Recognition of a PAAR motif-containing protein by a minibinder

An exposed β-strand offers hydrogen bonds that water already satisfies, so a partner must replace them in register and also suit the side chains nearby. This site, on a PAAR motif-containing protein from Pseudomonas, presented such a strand amid mixed nonpolar and charged groups. All structures and binding outcomes here were predicted by computer, not measured.

Target sequence: MLLGSRNSMTTDLPRYNNEVSSEYLRIFDHPELTQKTAHPAIGIYRVATQGSRSRQGGVIDGASSSMSFRIEDGSQVTFLTAAQVGDRVTYPDGRSAHIVTGAGDCNGNIALVGSRLSNGDEIIDTLFSGSCIVAYEGKPMHEDFLPGVPQQANKSA

Starting binder, 84 residues: GLKIYLKIDEEIDNEKYYALRFEYDDEDYYVSDFYFYNKEKKHLLISNFIFNKKTKKYKFEEQSFKDATEKIFLNQLEQFLLSN

In silico complex, binder last:
């Protein structure tokens, strides 16, 4: 049972639906969370994974982040590991490079489509089509989010 | 339409959890998303379930993030809320 395989709390809600502490509710008093509809989306950035390719023909073959995905689509189950800054990219001729830019500290320094490599190359695709990071007009990303790269829709995959 | 449920599972083995569910249900789709954060273990689980009522097909995605700080959790939650 894939929906219930983690623990029973993810598939059964009635017992906890209305018992919320004031401390838990404070996560919703955050000012940024109340402005969600005022800022149109202007771009997306997808997570790079093991197997993601670079423009010059490299492949992420050492994804080591603590972020992983389990995807179920009908009868198919897929497991993926997100890459992070510092992870290795290997080329067919035996050269290697490493990922130097990513989503920044507040996103666990995960690698993205658009991440730059130590040799000037760039990650251009991903095997993960799910969750992504959305750029919103008027809500600039942190300075360590893909530093040196414009926060515009031309980086969407 | 969209419904948001706040769930808290306090004090499992003296650990505090944040649990949040988003549910959307209309004639075409059923969507159920969970955010589950264990601060003591620094473990963030995010699950997304979508069922297409016309095709009878579903997709489930689970994201597991170990060593997730509260800053990482709040940033992921902000991204989700801004997308909805």
């Amino acid at each position: 049972m894939l929906l219930g395989s983690r623990n029973s709390m993810t598939t059964d809600l009635p017992r906890y639906n209305n018992e919320v502490s004031s401390e838990y509710l404070r996560i919703f008093d955050h000012p940024e969370l109340t402005q969600k509809t005022a800022h149109p989306a202007i771009g997306i950035y997808r997570v790079a994974t093991q197997g993601s390719r670079s423009r010059q023909g490299g492949v992420i073959d050492g994804a080591s982040s603590s972020m992983s995905f389990r995807i179920e689509d009908g009868s198919q189950v897929t497991f993926l590991t997100a890459a992070q800054v510092g992870d290795r990219v290997t080329y067919p001729d035996g050269r290697s490079a490493h990922i130097v830019t990513g989503a920044g500290d507040c996103n666990g320094n995960i690698a993205l489509v658009g991440s730059r490599l130590s040799n000037g190359d760039e990650i251009i695709d991903t095997l993960f089509s799910g969750s992504c990071i959305v750029a919103y007009e008027g809500k600039p990303m942190h300075e360590d989010f893909l530093p040196g790269v414009p926060q515009q829709a031309n980086k969407s995959a | 339409g969209l419904k948001i449920y706040l769930k808290i599972d306090e004090e499992i083995d003296n650990e505090k959890y944040y649990a949040l569910r988003f549910e959307y249900d209309d004639e075409d789709y059923y969507v159920s998303d969970f955010y589950f954060y264990n601060k003591e273990k620094k473990h963030l689980l995010i699950s997304n379930f979508i069922f297409n009522k016309k095709t009878k097909k579903y997709k489930f995605e689970e994201q597991s993030f170990k060593d997730a700080t509260e800053k990482i959790f709040l940033n992921q939650l902000e991204q989700f809320l801004l997308s909805n």

Initially, binder residues 60, 62, 64 and 66, on the fourth strand, paired backbone to backbone with target Glu72, Arg70, Ser68 and Ser66. The binder's helix lay against target Leu33, Cys106 and Tyr136. Each design was made by editing the best binder so far, called the parent.

1. Relative to the parent, I12V with D67E was predicted to disfavor complex formation strongly. Both lay in binder loops, where Ile12 had no lasting contact and Asp67 only grazed target Ser66. The variant could not be placed reliably on the target, which such sparse contacts did not explain.

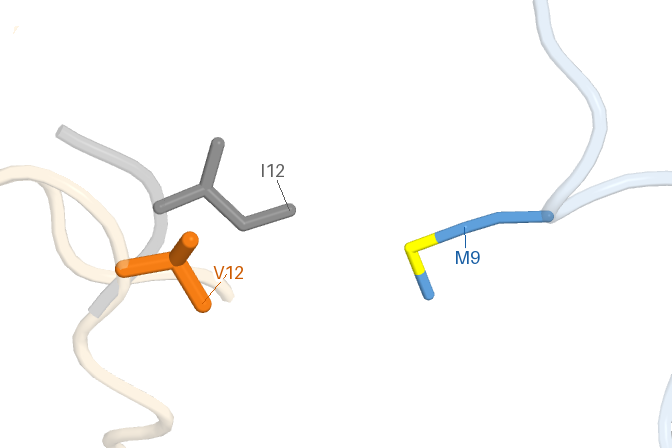
I12V near target Met9, overlaid on the parent's pose, with the old side chain gray, the new one orange and the target blue. These views use one predicted model apiece and draw its polar contacts as dashes; some don't hold up in repeat predictions, and the text doesn't count them.

2. With Y5Q and E62W, predicted affinity diminished. Binder loop residue Tyr5 had rested against target Asn17, while strand residue Glu62 formed salt bridges with target Arg6 and Arg70. No dependable binding mode emerged. Tryptophan could not have kept those ion pairs, a plausible cost, though inseparable from that of Y5Q.

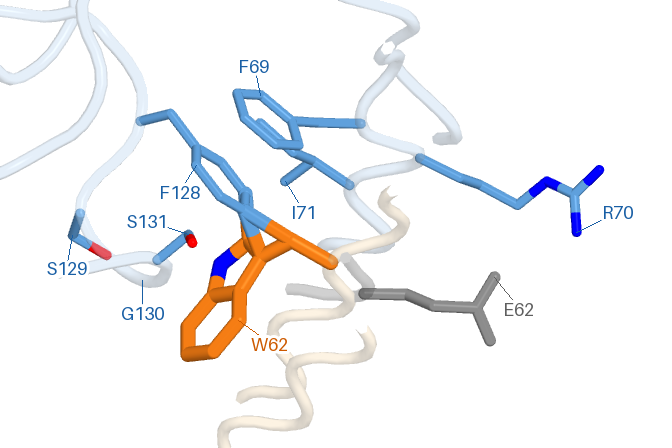
E62W with target Phe69, Arg70, Ile71 and Phe128.

3. According to the prediction, K59D, S64Y, E78I and S83W made the binder far worse at holding the target, and its placement became uncertain. Binder Ser64 had paired with target Ser68, and Ser83 had hydrogen-bonded to target Tyr136. Any relief from removing the binder's Glu78 charge near target Glu32 was apparently outweighed, perhaps by the two bulky rings.

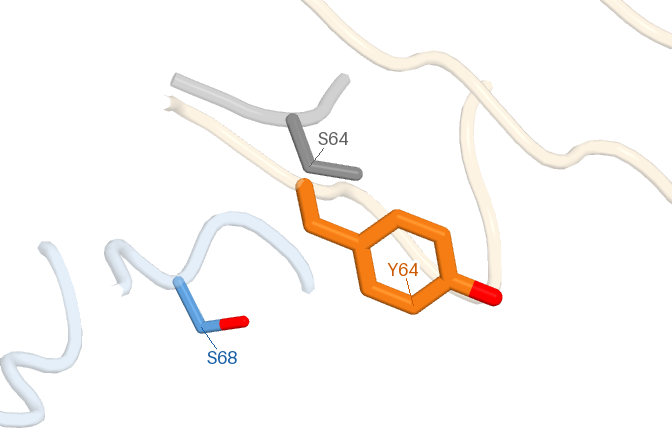
S64Y beside target Ser68.

4. For F36L, F60W, F65Y and L74K, expected affinity was compromised. The three strand phenylalanines had covered target Met9, Arg70, Glu72 and Met67, and helix residue Leu74 had met target Ile27. Reshaping these contacts and putting charge beside isoleucine may have spoiled the packing, but no reliable structure showed how.

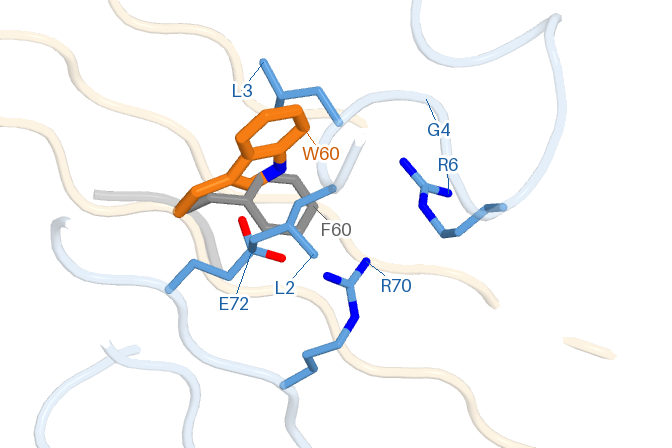
F60W on the parent's pose, with target Arg6, Arg70 and Glu72.

5. Introduced into the parent, Q63M and N84F produced a large gain in predicted binding. On the pairing strand, Met63 lay against target Met67 and Phe69 as glutamine had, presumably suiting these nonpolar neighbors better than an amide. Terminal Phe84 brushed target Lys36, whereas asparagine had lacked a steady partner. The binder shifted, its Asp33 gaining a salt bridge to target Arg6 and its Ile8 leaving target Tyr24. Neither edit was tested alone, and both were carried forward.

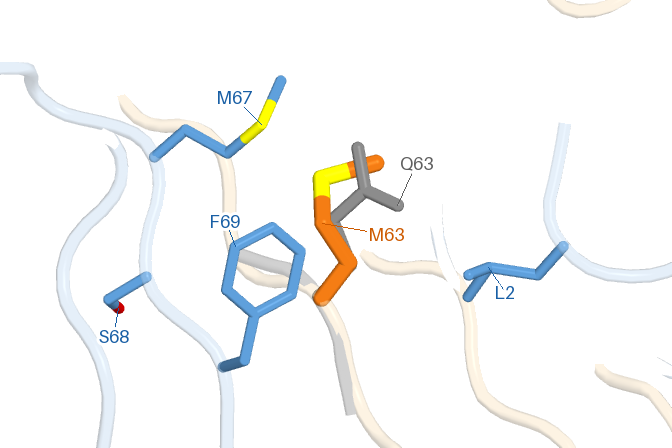
Q63M with target Met67, Ser68 and Phe69, the old binder overlaid on the new pose.

6. The D28S, L81D variant was modelled as a much weaker binder than its parent, with no well-defined orientation. Binder loop residue Asp28 had made no steady contact, and helix residue Leu81 only skimmed target Thr34. These contacts explained little, although aspartate's poor helix propensity may have mattered.

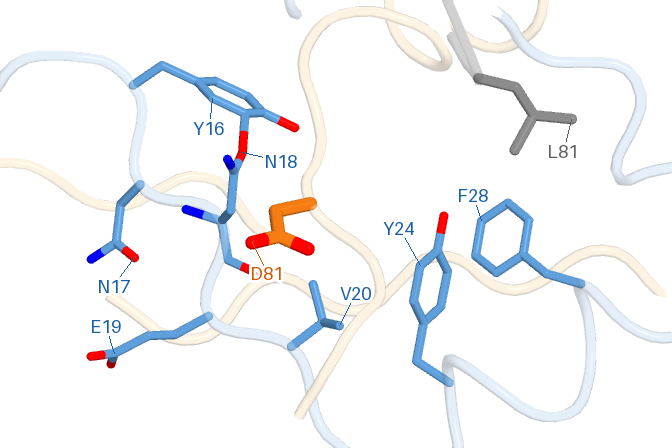
L81D on the parent's pose, with target Tyr16, Tyr24 and Phe28.

7. F65Y, N75K, S83V and F84L seemed, in the model, to disfavor association greatly. Binder Phe65 had lain against target Ser66 and Met67, and binder Asn75 had hydrogen-bonded to target Asn107; the other two made only glancing contacts. The new geometry was uncertain, but an added hydroxyl or a long cation could have disturbed those two sites.

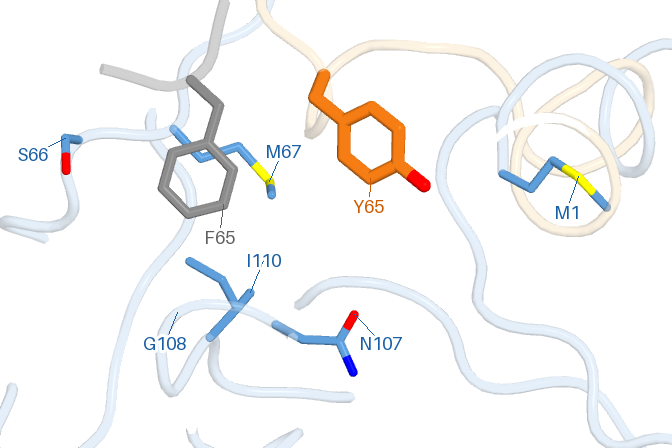
F65Y on the parent's pose, with target Ser66, Met67 and Asn107.

8. With L2Y and E78F, computed affinity fell far below the parent's, and no convincing complex formed. Binder Leu2, in a loop, had no regular partner, and helix residue Glu78 scarcely reached target Lys139. The contacts left this loss unexplained.

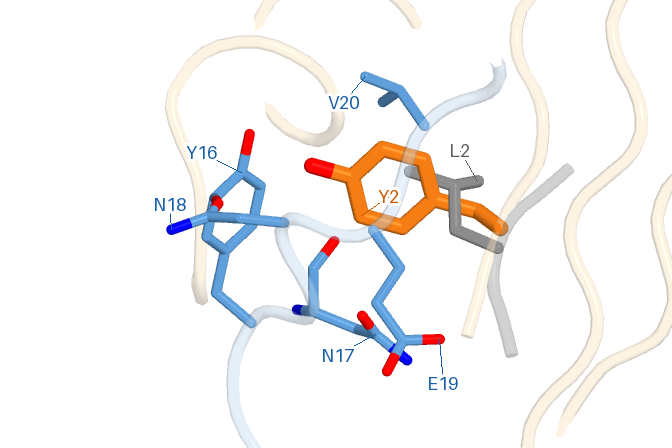
L2Y on the parent's pose, with target Tyr16 through Val20.

9. L2S, I8W, F49D and L81I were predicted to leave the binder much less able to hold the target, with its position unresolved. Of the four original residues, only Leu81 had even a marginal contact. Charge in place of the binder's third-strand Phe49 might instead have destabilized its own fold.

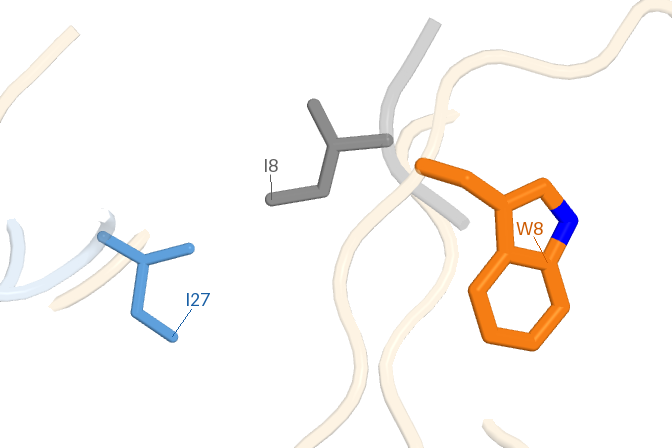
I8W on the parent's pose, near target Ile27.

10. For L2M, I4S, F65H and Q79V, predicted affinity was severely compromised, and no trustworthy arrangement appeared. The two loop positions had not engaged the target steadily. Histidine offered target Met67 a more polar ring, and valine lacked the amide with which binder Gln79 had bonded to the backbone of target Val134. Either could have contributed.

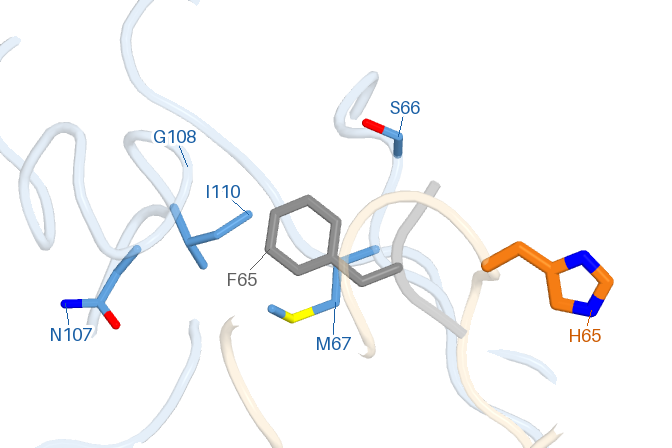
F65H on the parent's pose, with target Ser66, Met67 and Ile110.

11. Together, F60Y, L77N, L81A and L82I produced a large loss in modelled binding. The binder docked differently, and its residue 60 no longer paired with target Glu72. In the helix, Ala81 met target Phe28 and bonded to the backbone of target Cys132, while residue 82 moved from target Tyr136 to Ser131. These new contacts apparently did not compensate.

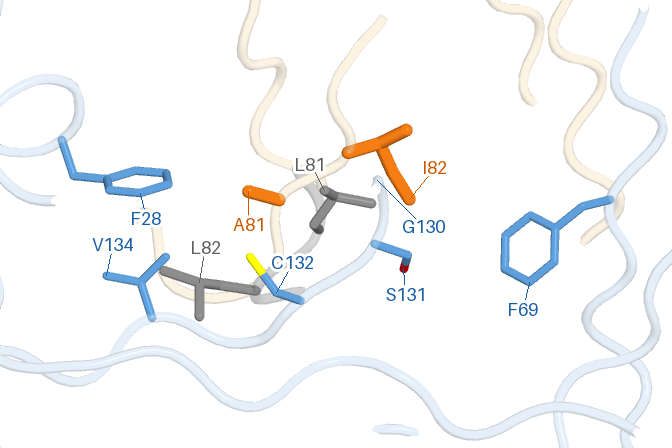
L81A and L82I with target Phe28, Ser131 and Cys132, the old binder overlaid on the new pose.

12. The L2E, K66R, E78Q, L82M variant was expected to bind far more weakly than the parent and could not be positioned with confidence. Binder Lys66 had held target Ser66 through its backbone, which arginine could in principle also do. Altered packing of binder residue 82 against target Tyr136 was one possible cause.

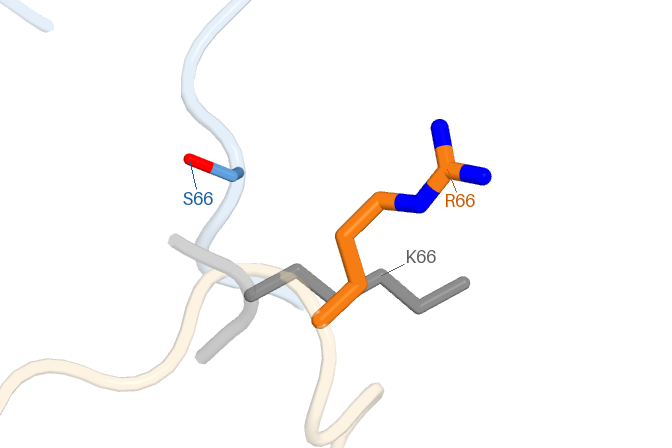
K66R on the parent's pose, beside target Ser66.

13. Relative to the parent, I46V with F80W was computed to disfavor the complex strongly. Third-strand Ile46 and helix residue Phe80 had touched target Leu2 and Leu3, respectively, and neither replacement kept a steady contact. The binder shifted, reaching target Phe28 and His30 but losing its salt bridge to target Arg6. Both edits preserved hydrophobicity, suggesting that shape mattered.

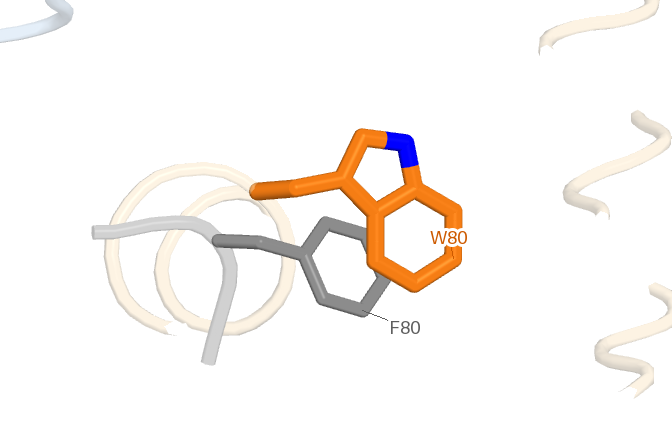
F80W, the old binder overlaid on the new pose, with no target residue near enough to draw.

14. With Y29W, S47P, K71N and F80H, predicted affinity dropped steeply, leaving no clear binding mode. Helix residues Lys71 and Phe80 had leaned on target Cys106 and Leu3. The two strand positions had lacked steady contacts, but proline removed a backbone hydrogen-bond donor and may have distorted the binder's sheet.

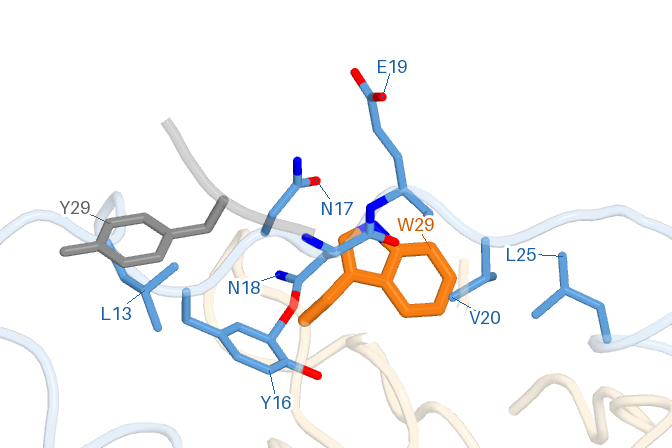
Y29W on the parent's pose, with target Leu13, Tyr16 and Leu25.

15. According to the prediction, F22A, F60Y, S64D and F65M made the binder better at holding the target. Binder Tyr60 and Asp64 kept their backbone pairing with target Glu72 and Ser68, and binder Met65 still met target Met67, perhaps helped by its flexibility. Position 22 remained outside the interface. As the binder shifted, its Glu61 gained a hydrogen bond to target Ser131 and its Asn75 regained contact with target Cys106. No single edit could be credited, and all four were carried forward.

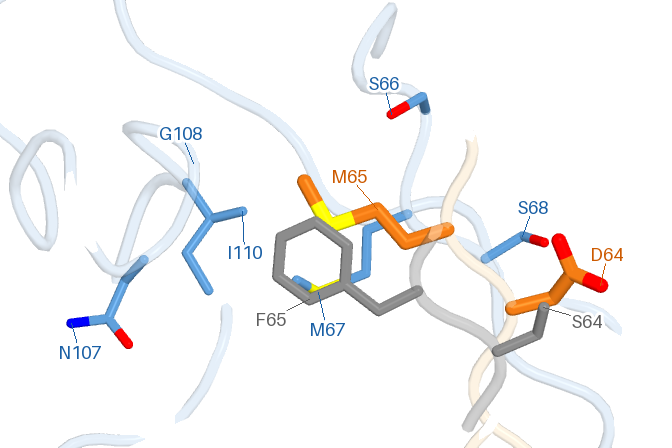
F65M and S64D with target Ser66, Met67, Ser68 and Asn107.

16. For D64S with Q79F, expected affinity was badly compromised and the complex poorly defined. Binder Ser64 had paired with target Ser68 in earlier parents, just as aspartate did. Suspicion therefore fell more on Q79F, whose ring could not hydrogen-bond to the backbone of target Val134, although that edit was not isolated.

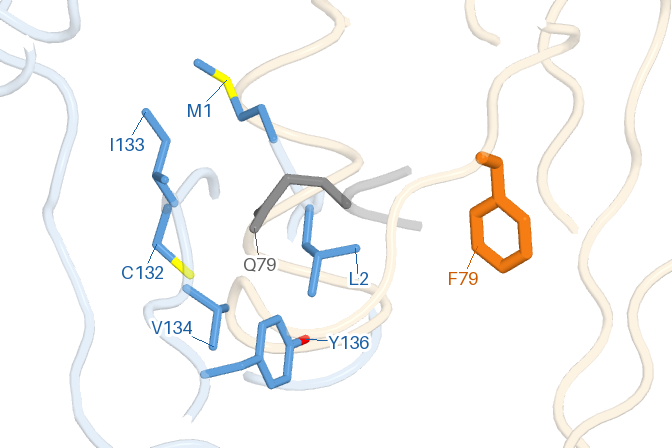
Q79F on the parent's pose, with target Ile133, Val134 and Tyr136.

17. Introduced into the parent, E62R and F80D produced a loss in predicted binding. Binder Arg62 kept the backbone bond to target Arg70, though their like charges may have repelled. Binder Asp80 met target Met1, whereas phenylalanine had grazed target Leu2. The binder shifted and its helix lost contacts with target Val134, Tyr136 and Lys139, a likely source of the decline.

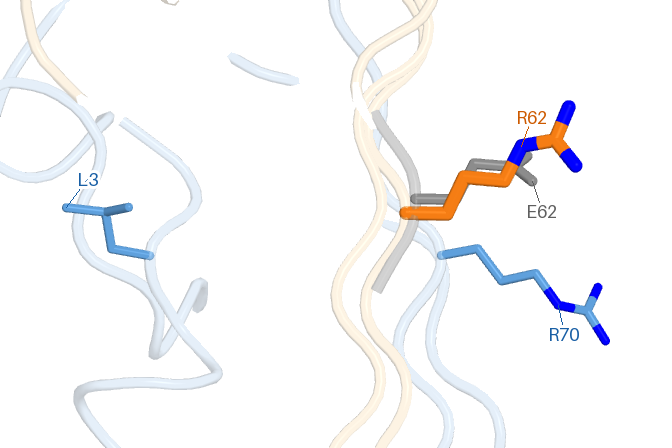
E62R with target Leu3 and Arg70.

Design 15 was the best overall, carrying F22A, F60Y, Q63M, S64D, F65M and N84F. It was predicted to bind far better than the starting binder, through a confidently modelled interface.

Final sequence: GLKIYLKIDEEIDNEKYYALRAEYDDEDYYVSDFYFYNKEKKHLLISNFIFNKKTKKYKYEEMDMKDATEKIFLNQLEQFLLSF

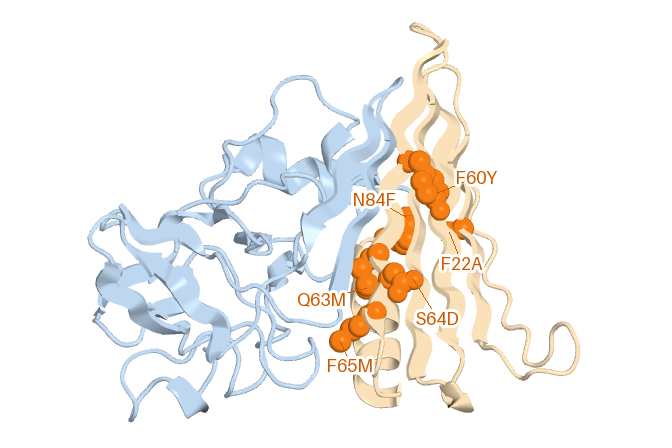
The final complex, with the target pale blue, the binder pale orange and side chains that differ from the start as orange spheres.

The predictions favored a binder strand pairing through positions 60, 62, 64 and 66, with nonpolar side chains between them: methionine at 63 against target Met67 and Phe69, and at 65 against target Met67. Polar contacts flanked this patch, binder Lys59 forming a salt bridge with target Asp73 and binder Glu61 bonding to target Ser131. Along the binder's helix, they favored a cation at 71 for target Asp105, amides at 75 and 79 for target Asn107 and the Val134 backbone, and leucine at 82 against target Tyr136.

They disfavored designs that removed those amides, put tyrosine or histidine at 65, or replaced binder Glu62, Glu78, Phe80 or Leu81. Because every design combined edits, these preferences remained inferences about individual positions.